The target is an antitoxin Xre/MbcA/ParS toxin-binding domain-containing protein from Betaproteobacteria, and the binder is a nanobody.

Target sequence: MARRKCEGVFSREESAKLLRLARVAARSAEVFEHLDLAIGWLKSPTAALGGVTPLSLIDTDIGADSVMDTLGRIEHSVFA

Starting nanobody, numbered sequentially along the chain: QVQLQESGGGLVQAGSSLRLACAATGSILYVLNMGWYRQAPGKQRGMVAIITRRGDTKYADSVKGRFTISRDNAKNTVYLQMNSLKPEDTATYYCHARVLGRIDGIWIDQDYWGQGTQVTVSS

The two are predicted to dock like this:
Amino acid sequence: MARRKCEGVFSREESAKLLRLARVAARSAEVFEHLDLAIGWLKSPTAALGGVTPLSLIDTDIGADSVMDTLGRIEHSVFA
Amino acid sequence: QVQLQESGGGLVQAGSSLRLACAATGSILYVLNMGWYRQAPGKQRGMVAIITRRGDTKYADSVKGRFTISRDNAKNTVYLQMNSLKPEDTATYYCHARVLGRIDGIWIDQDYWGQGTQVTVSS
Repeated sequence: MARRKCEGVFSREESAKLLRLARVAARSAEVFEHLDLAIGWLKSPTAALGGVTPLSLIDTDIGADSVMDTLGRIEHSVFA
Repeated sequence: QVQLQESGGGLVQAGSSLRLACAATGSILYVLNMGWYRQAPGKQRGMVAIITRRGDTKYADSVKGRFTISRDNAKNTVYLQMNSLKPEDTATYYCHARVLGRIDGIWIDQDYWGQGTQVTVSS
């Protein structure tokens, strides 16, 4: 469990979370064009996600998809 | 918190050109889309041109080929070059921006509008 993540092979679940994190982090850096801003967004409560942090949603595929959708809307904007 | 300041409006004769500018200032983390809208008396406010941060543009059919939108991301400023102006272009022109800001620790993107600049085109 906690001991293993420092020394051993990550479980399939831990590996999936790491891949989701990597995908989301790469996408946010692309959208914001500034690494510091992207990291700040990921760690901060965000109104577009109902007040939770993007980082808290990547524990599941559905949550990560919500973050990716939000990044797409930020990048492309909604025309009024 | 965020202010949009338009400039460049005025009274010109048909066939003339004008260049509008609009700068976003204040508590800004990141400016997303910017654009120009216009409203003539008795009409609804309508889109004229929109530009994304990456430079993708969309124009109303009535201005294609005559108007050009551009932006300077370092200055958070959007421009509208208006050529071959017609009396039908007479309106109040409003700057729009979608801006990512921080309010009470929460990151939020909101729409902001300028106060408008009058463009009057006489025949």

Everything said here about structure and binding is inferred by computation; none of it has been observed in an experiment.

What happens when the first round makes three substitutions in the starting design, Y to I at position 30 (CDR1), G to N at position 105 and I to F at position 106 (both CDR3)?

Prediction: the variant scores level with the baseline, which stays as it is. The binder's Y30 hydrogen-bonds to target E33 and to the backbone of V31 and F32, while its ring packs on F32 and L37. I30 keeps only the packing. F106 still covers P45 but trades T46 and A47 for G51, and N105 changes little. Perhaps the retained hydrophobic contact offsets the lost polar ones.

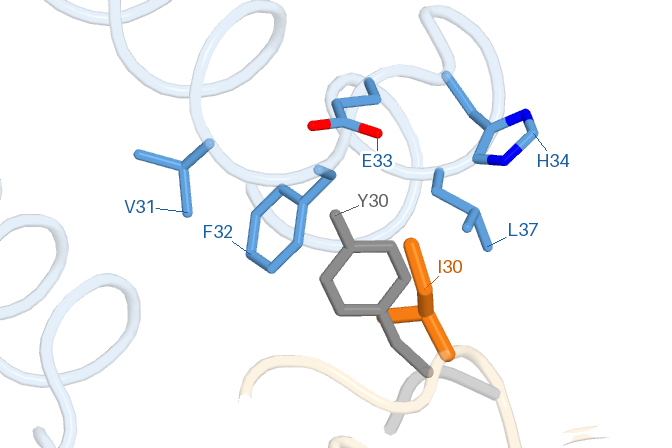
Y to I at position 30, with the old side chain in gray, the new one in orange and target residues, including F32, E33 and L37, in blue. In every panel, a dashed line is a polar contact in that particular model; the description keeps to bonds found in a majority of the models.

What if two arginines enter CDR3, L to R at position 100 and G to R at position 105?

Prediction: this ranks far below the baseline, which is kept. L100 packs on the target's F32, and G105 sits at the edge of P45. The model cannot place the variant reliably, so its new contacts can't be read. One inference is that a charged side chain is a poor replacement for leucine against the F32 ring.

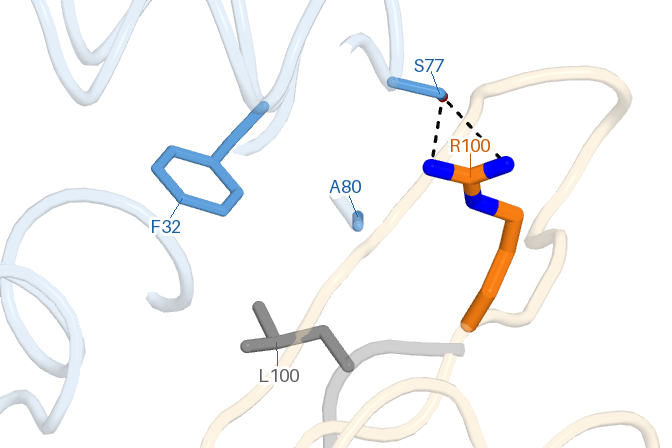
L to R at position 100, near target residues F32, S77 and A80.

How does CDR3 respond to I to T at position 106, W to F at position 107 and D to E at position 109?

Prediction: the trio is predicted to stabilize the complex by a large margin and becomes the new baseline. T106 still packs on P45, T46 and A47. F107 gives up the tryptophan's hydrogen bond to S44 but stays against L37, G40, W41 and S44, and adds T46. E109 now reaches I74, where D109 had no steady contact. The longer acidic side chain may help, though the three substitutions can't be separated.

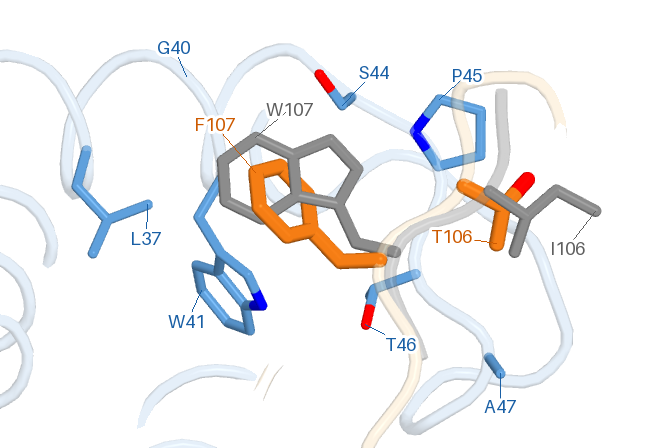
W to F at position 107 and I to T at position 106, beside target residues L37, W41, P45 and T46.

Can the new baseline take more hydrophobic side chains, with L to V at position 32 (CDR1), and R to L at position 98 and E to L at position 109 (CDR3)?

Prediction: predicted affinity is far lower, and the baseline holds. Before the change, L32 and E109 both pack on the target's I74, and R98 hydrogen-bonds to S77. No dependable pose emerges for the variant. Leucine cannot make R98's hydrogen bond, which may contribute, but the blame can't be divided.

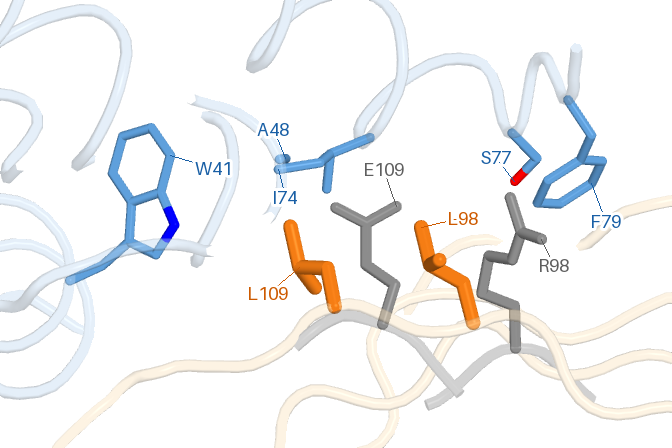
E to L at position 109 and R to L at position 98, near target residues W41, I74 and S77.

What do two conservative substitutions do, L to I at position 32 (CDR1) and R to K at position 102 (CDR3)?

Prediction: the pair scores above the baseline and is carried forward. Both direct contacts survive: I32 packs on I74, and K102 hydrogen-bonds to S44. Elsewhere, N33 gains hydrogen bonds to the backbone of S77 and F79, while Y30 loses its bond to E33. The gain may come from this resettling of neighbors, since the substituted residues touch the same target residues as before.

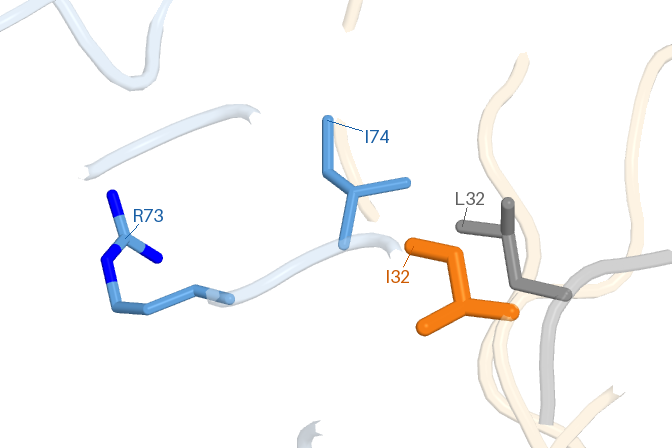
L to I at position 32, facing target residues R73 and I74.

What follows from Y to P at position 30 (CDR1) together with T to Q at position 106 (CDR3)?

Prediction: the variant ranks far lower, so the baseline is unchanged. Y30 packs on V31, F32, L37 and I74 and hydrogen-bonds to the backbone of V31; T106 packs on P45, T46 and A47. The variant's pose is too uncertain to show what replaces these. Proline has neither an aromatic ring nor a hydroxyl, a plausible part of the loss.

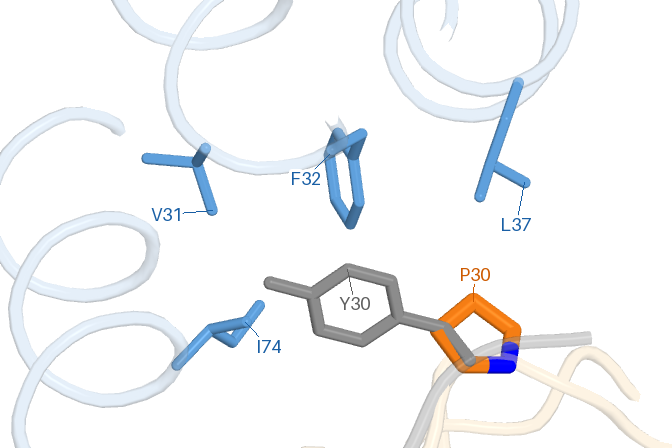
Y to P at position 30, laid onto the earlier design's pose, with target residues V31, F32, L37 and I74.

Does the baseline accept I to L at position 32, T to F at position 106 and F to W at position 107?

Prediction: the combination is predicted to destabilize the complex severely, and the baseline remains. L32 still meets I74, and W107 keeps most of its packing while regaining a hydrogen bond to S44. F106, however, leaves T46 and A47 for G51, and N33 loses its bond to the backbone of F79. These modest changes don't fully explain so large a drop.

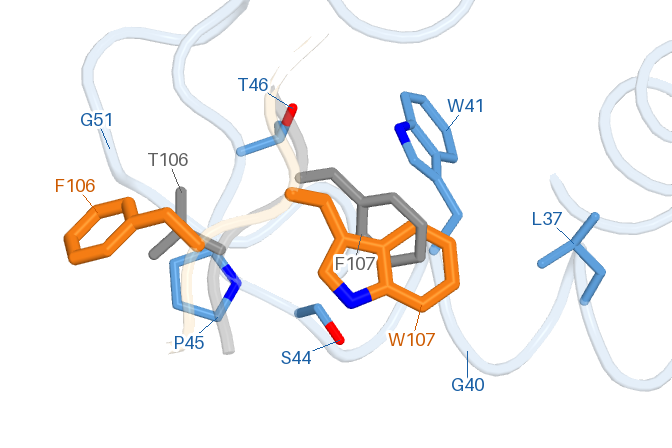
F to W at position 107 and T to F at position 106, near target residues W41, S44, P45 and G51.

What does asparagine do at two CDR2 positions, T to N at position 52 and K to N at position 58?

Prediction: predicted affinity is higher, and both substitutions join the baseline. T52 only packs on H76, whereas N52 hydrogen-bonds to the backbone of E75 and H76 and packs on V78. N58 keeps K58's packing on V78 and adds a hydrogen bond to that residue's backbone. Asparagine's polar amide plausibly suits this exposed stretch of backbone.

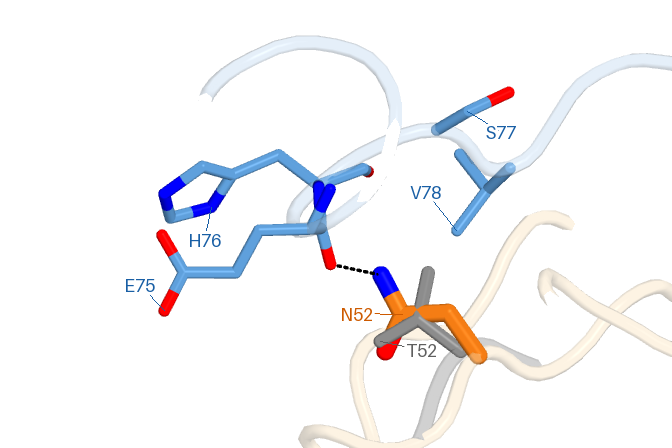
T to N at position 52, beside target residues E75, H76 and V78.

What if charge is rearranged with Y to R at position 30 (CDR1), R to Y at position 53 (CDR2) and D to S at position 111 (CDR3)?

Prediction: this scores below the baseline, which stands. R30 forms a salt bridge with E33 but loses packing on V31, L37 and I74. Y53 gives up its own salt bridge with E33 for contacts with V31 and E75. Position 111 has no steady target contact either way. The new charge pairing may simply not repay the lost hydrophobic packing.

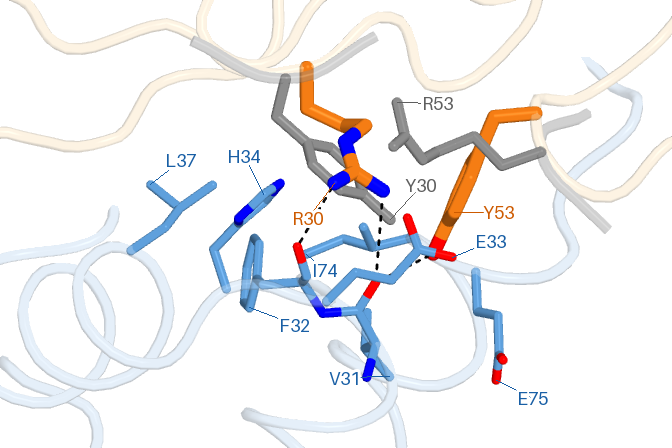
Y to R at position 30 and R to Y at position 53, around target residues V31, E33, L37 and E75.

How does the baseline fare with N to R at position 33 (CDR1) and E to T at position 109 (CDR3)?

Prediction: the variant ranks lower and is set aside. N33 hydrogen-bonds to S77 and to the backbone of S77 and F79; R33 keeps only the bond to the S77 backbone. E109 forms a salt bridge with the target's R73, which the uncharged T109 cannot make. Either loss could matter.

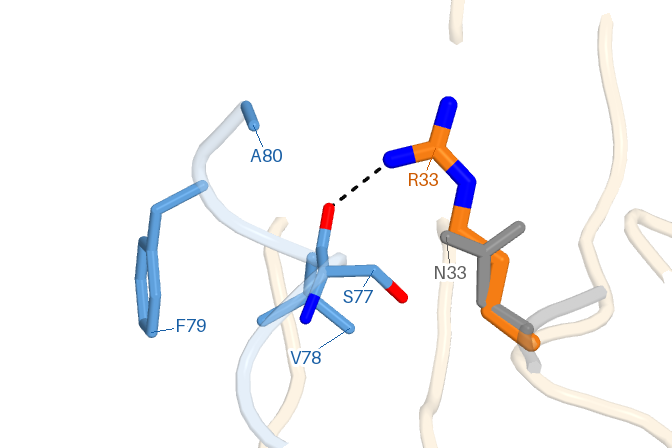
N to R at position 33, near target residues S77, V78 and F79.

What happens with N to T at position 52 (CDR2) and E to L at position 109 (CDR3)?

Prediction: the pair scores far below the baseline, which is retained. T52 loses the hydrogen bonds to the backbone of E75 and H76. L109 packs on W41 and I74 but cannot pair with R73's charge. The whole pose also shifts, so the damage can't be pinned to one site.

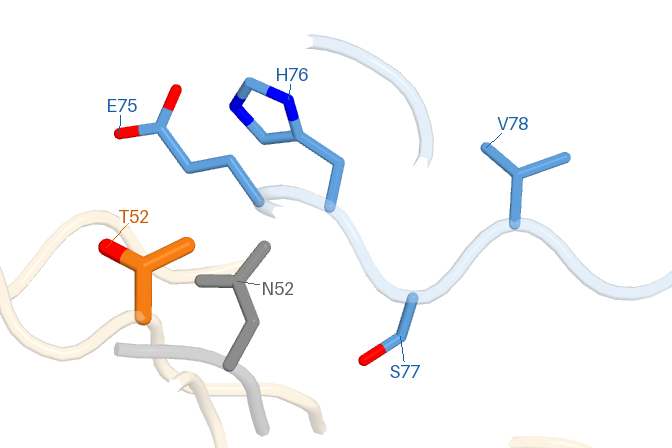
N to T at position 52, with target residues E75, H76, S77 and V78.

What if N to Q at position 33, R to Y at position 54 (CDR2) and G to H at position 105 arrive together?

Prediction: predicted affinity is lower, and the baseline persists. Q33 still hydrogen-bonds with S77 and the nearby backbone, and H105 stays at the margin. R54 has a salt bridge with E75 and a hydrogen bond to H76; Y54 instead bonds to E33 and the backbone of E30 and V31. Losing a positive charge beside acidic E75 is one likely cost.

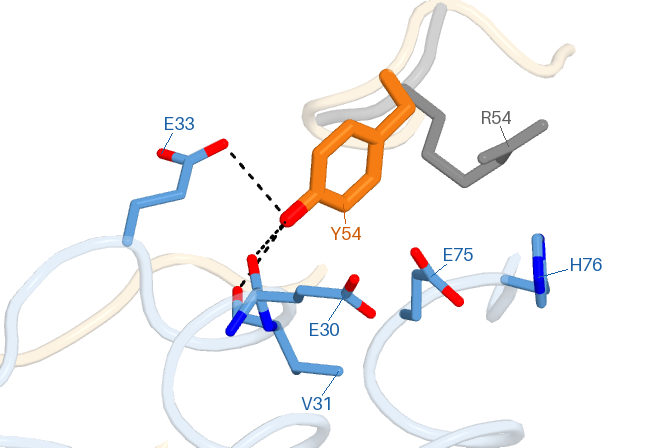
R to Y at position 54, among target residues E30, E33, E75 and H76.

How do N to T at position 52, K to E at position 102 and F to W at position 107 perform together?

Prediction: they are predicted to destabilize the complex, so none is kept. T52 loses its backbone hydrogen bonds, and E102 loses K102's bond to S44. W107 keeps F107's contacts and even adds a bond to S44, so the contacts give no reason to fault it. The lost polar contacts at 52 and 102 are the likelier cause.

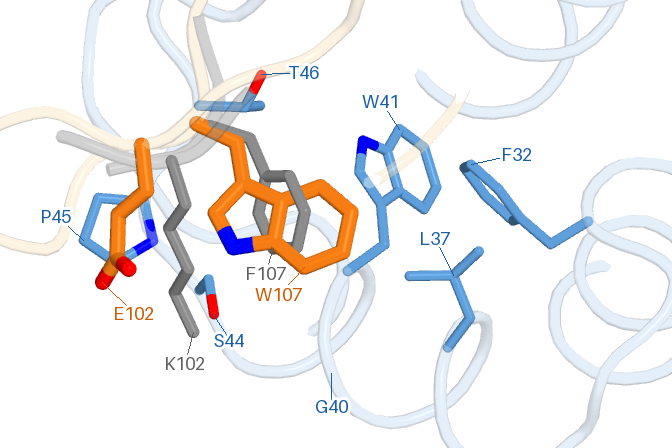
F to W at position 107 and K to E at position 102, near target residues L37, W41, S44 and T46.

Can the baseline absorb I to Y at position 32 (CDR1) and I to K at position 50 (CDR2)?

Prediction: the variant ranks far lower, and the baseline carries on. Y32 still packs on I74. I50 packs on V78 and F79, but K50 only grazes A80, and N33 loses its hydrogen bonds to the backbone of S77 and F79. A charged lysine is probably a poor fit for this hydrophobic patch.

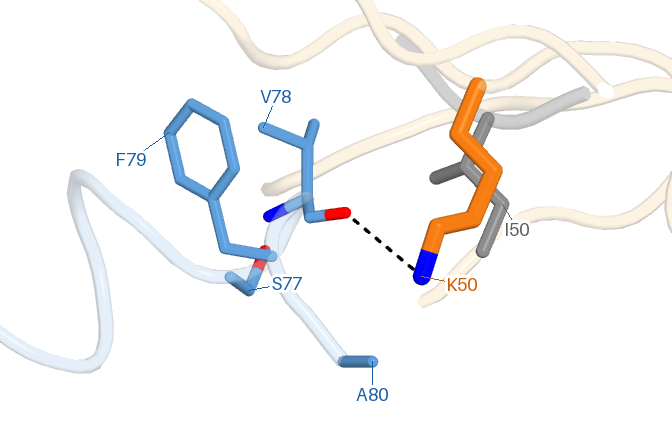
I to K at position 50, facing target residues V78, F79 and A80.

What do I to W at position 32 (CDR1) and R to N at position 53 (CDR2) do?

Prediction: the pair scores far below the baseline, which is unchanged. W32 packs on more of the target, adding V31 and F32 to I74. N53 swaps R53's salt bridge with E33 for a hydrogen bond to the V31 backbone, and R54 picks up the E33 pairing as the pose shifts. Tryptophan's bulk may force that shift, though neither substitution is tested alone.

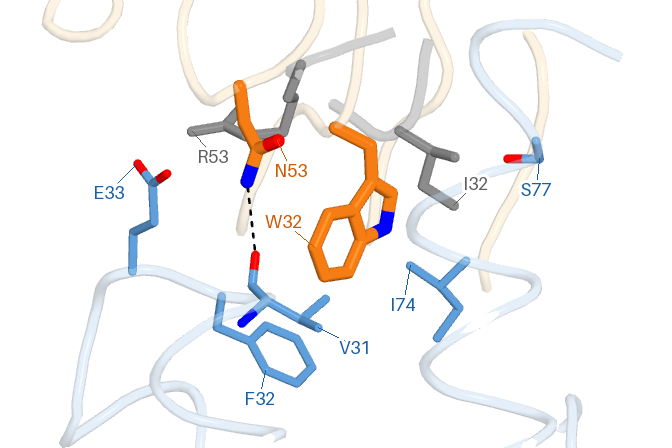
I to W at position 32 and R to N at position 53, near target residues V31, F32, E33 and I74.

What if CDR3 is changed by F to A at position 107 and E to L at position 109?

Prediction: predicted affinity is far lower, and the baseline stays in place. F107 packs on L37, G40, W41, S44 and T46, and E109 pairs with R73. The variant has no trustworthy pose. Alanine is too small to fill phenylalanine's place, and leucine carries no charge, so both probably contribute.

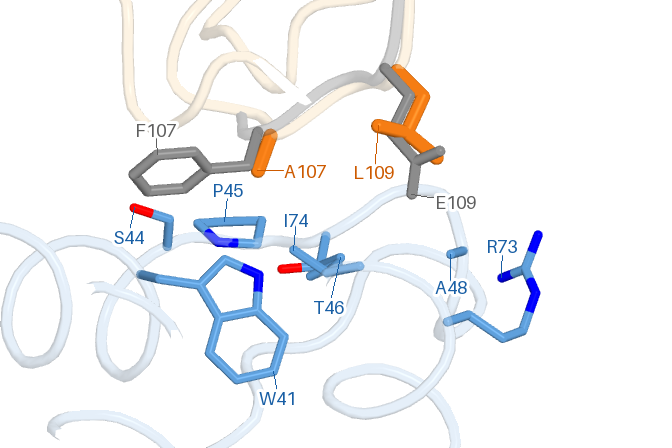
F to A at position 107 and E to L at position 109, near target residues W41, T46, R73 and I74.

The best design overall is therefore the one set in the asparagine round, with L32I, T52N, K58N, R102K, I106T, W107F and D109E. It is predicted to rank far above the start.

Final nanobody: QVQLQESGGGLVQAGSSLRLACAATGSILYVINMGWYRQAPGKQRGMVAIINRRGDTNYADSVKGRFTISRDNAKNTVYLQMNSLKPEDTATYYCHARVLGKIDGTFIEQDYWGQGTQVTVSS

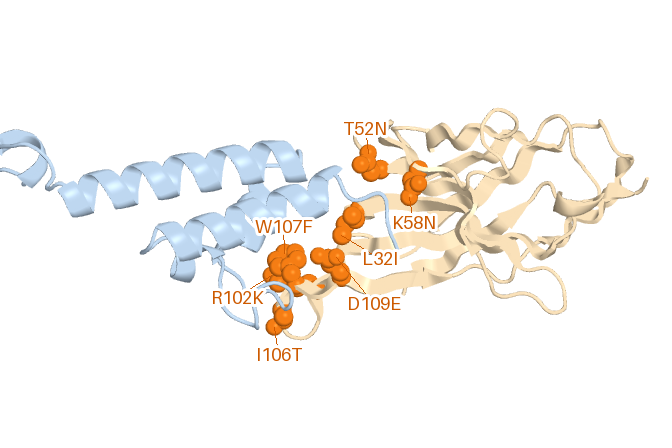
The whole final complex, with the target in pale blue, the binder in pale orange and the side chains that differ from the start as orange spheres.

What does this target want from a binder? The predictions favor a hydrophobic CDR3 core, with F107 against L37, G40 and W41, and compact T106 over P45 to A47. Phenylalanine at 106 never brings a gain, and alanine at 107 appears only in a heavy loss. Tryptophan at 107 is less clear, since it falls behind only in company.

Around that core, polar and charged groups need partners. An acid at 109 suits R73, and leucine there accompanies a large loss each time. N52 and N58 suit the exposed backbone from E75 to V78, and N33 suits the S77 to F79 stretch. Basic side chains at 53 and 54 match E33 and E75, while K102 reaches S44.

Position 32 favors isoleucine against I74, and position 50 a hydrophobic side chain against V78 and F79. At 30, tyrosine is the safest choice: isoleucine comes out level in the starting design, while proline and arginine appear in losing combinations. The things to avoid are charge in hydrophobic pockets and the loss of paired charges. Most of these substitutions were tested together, so the lessons for single positions remain tentative.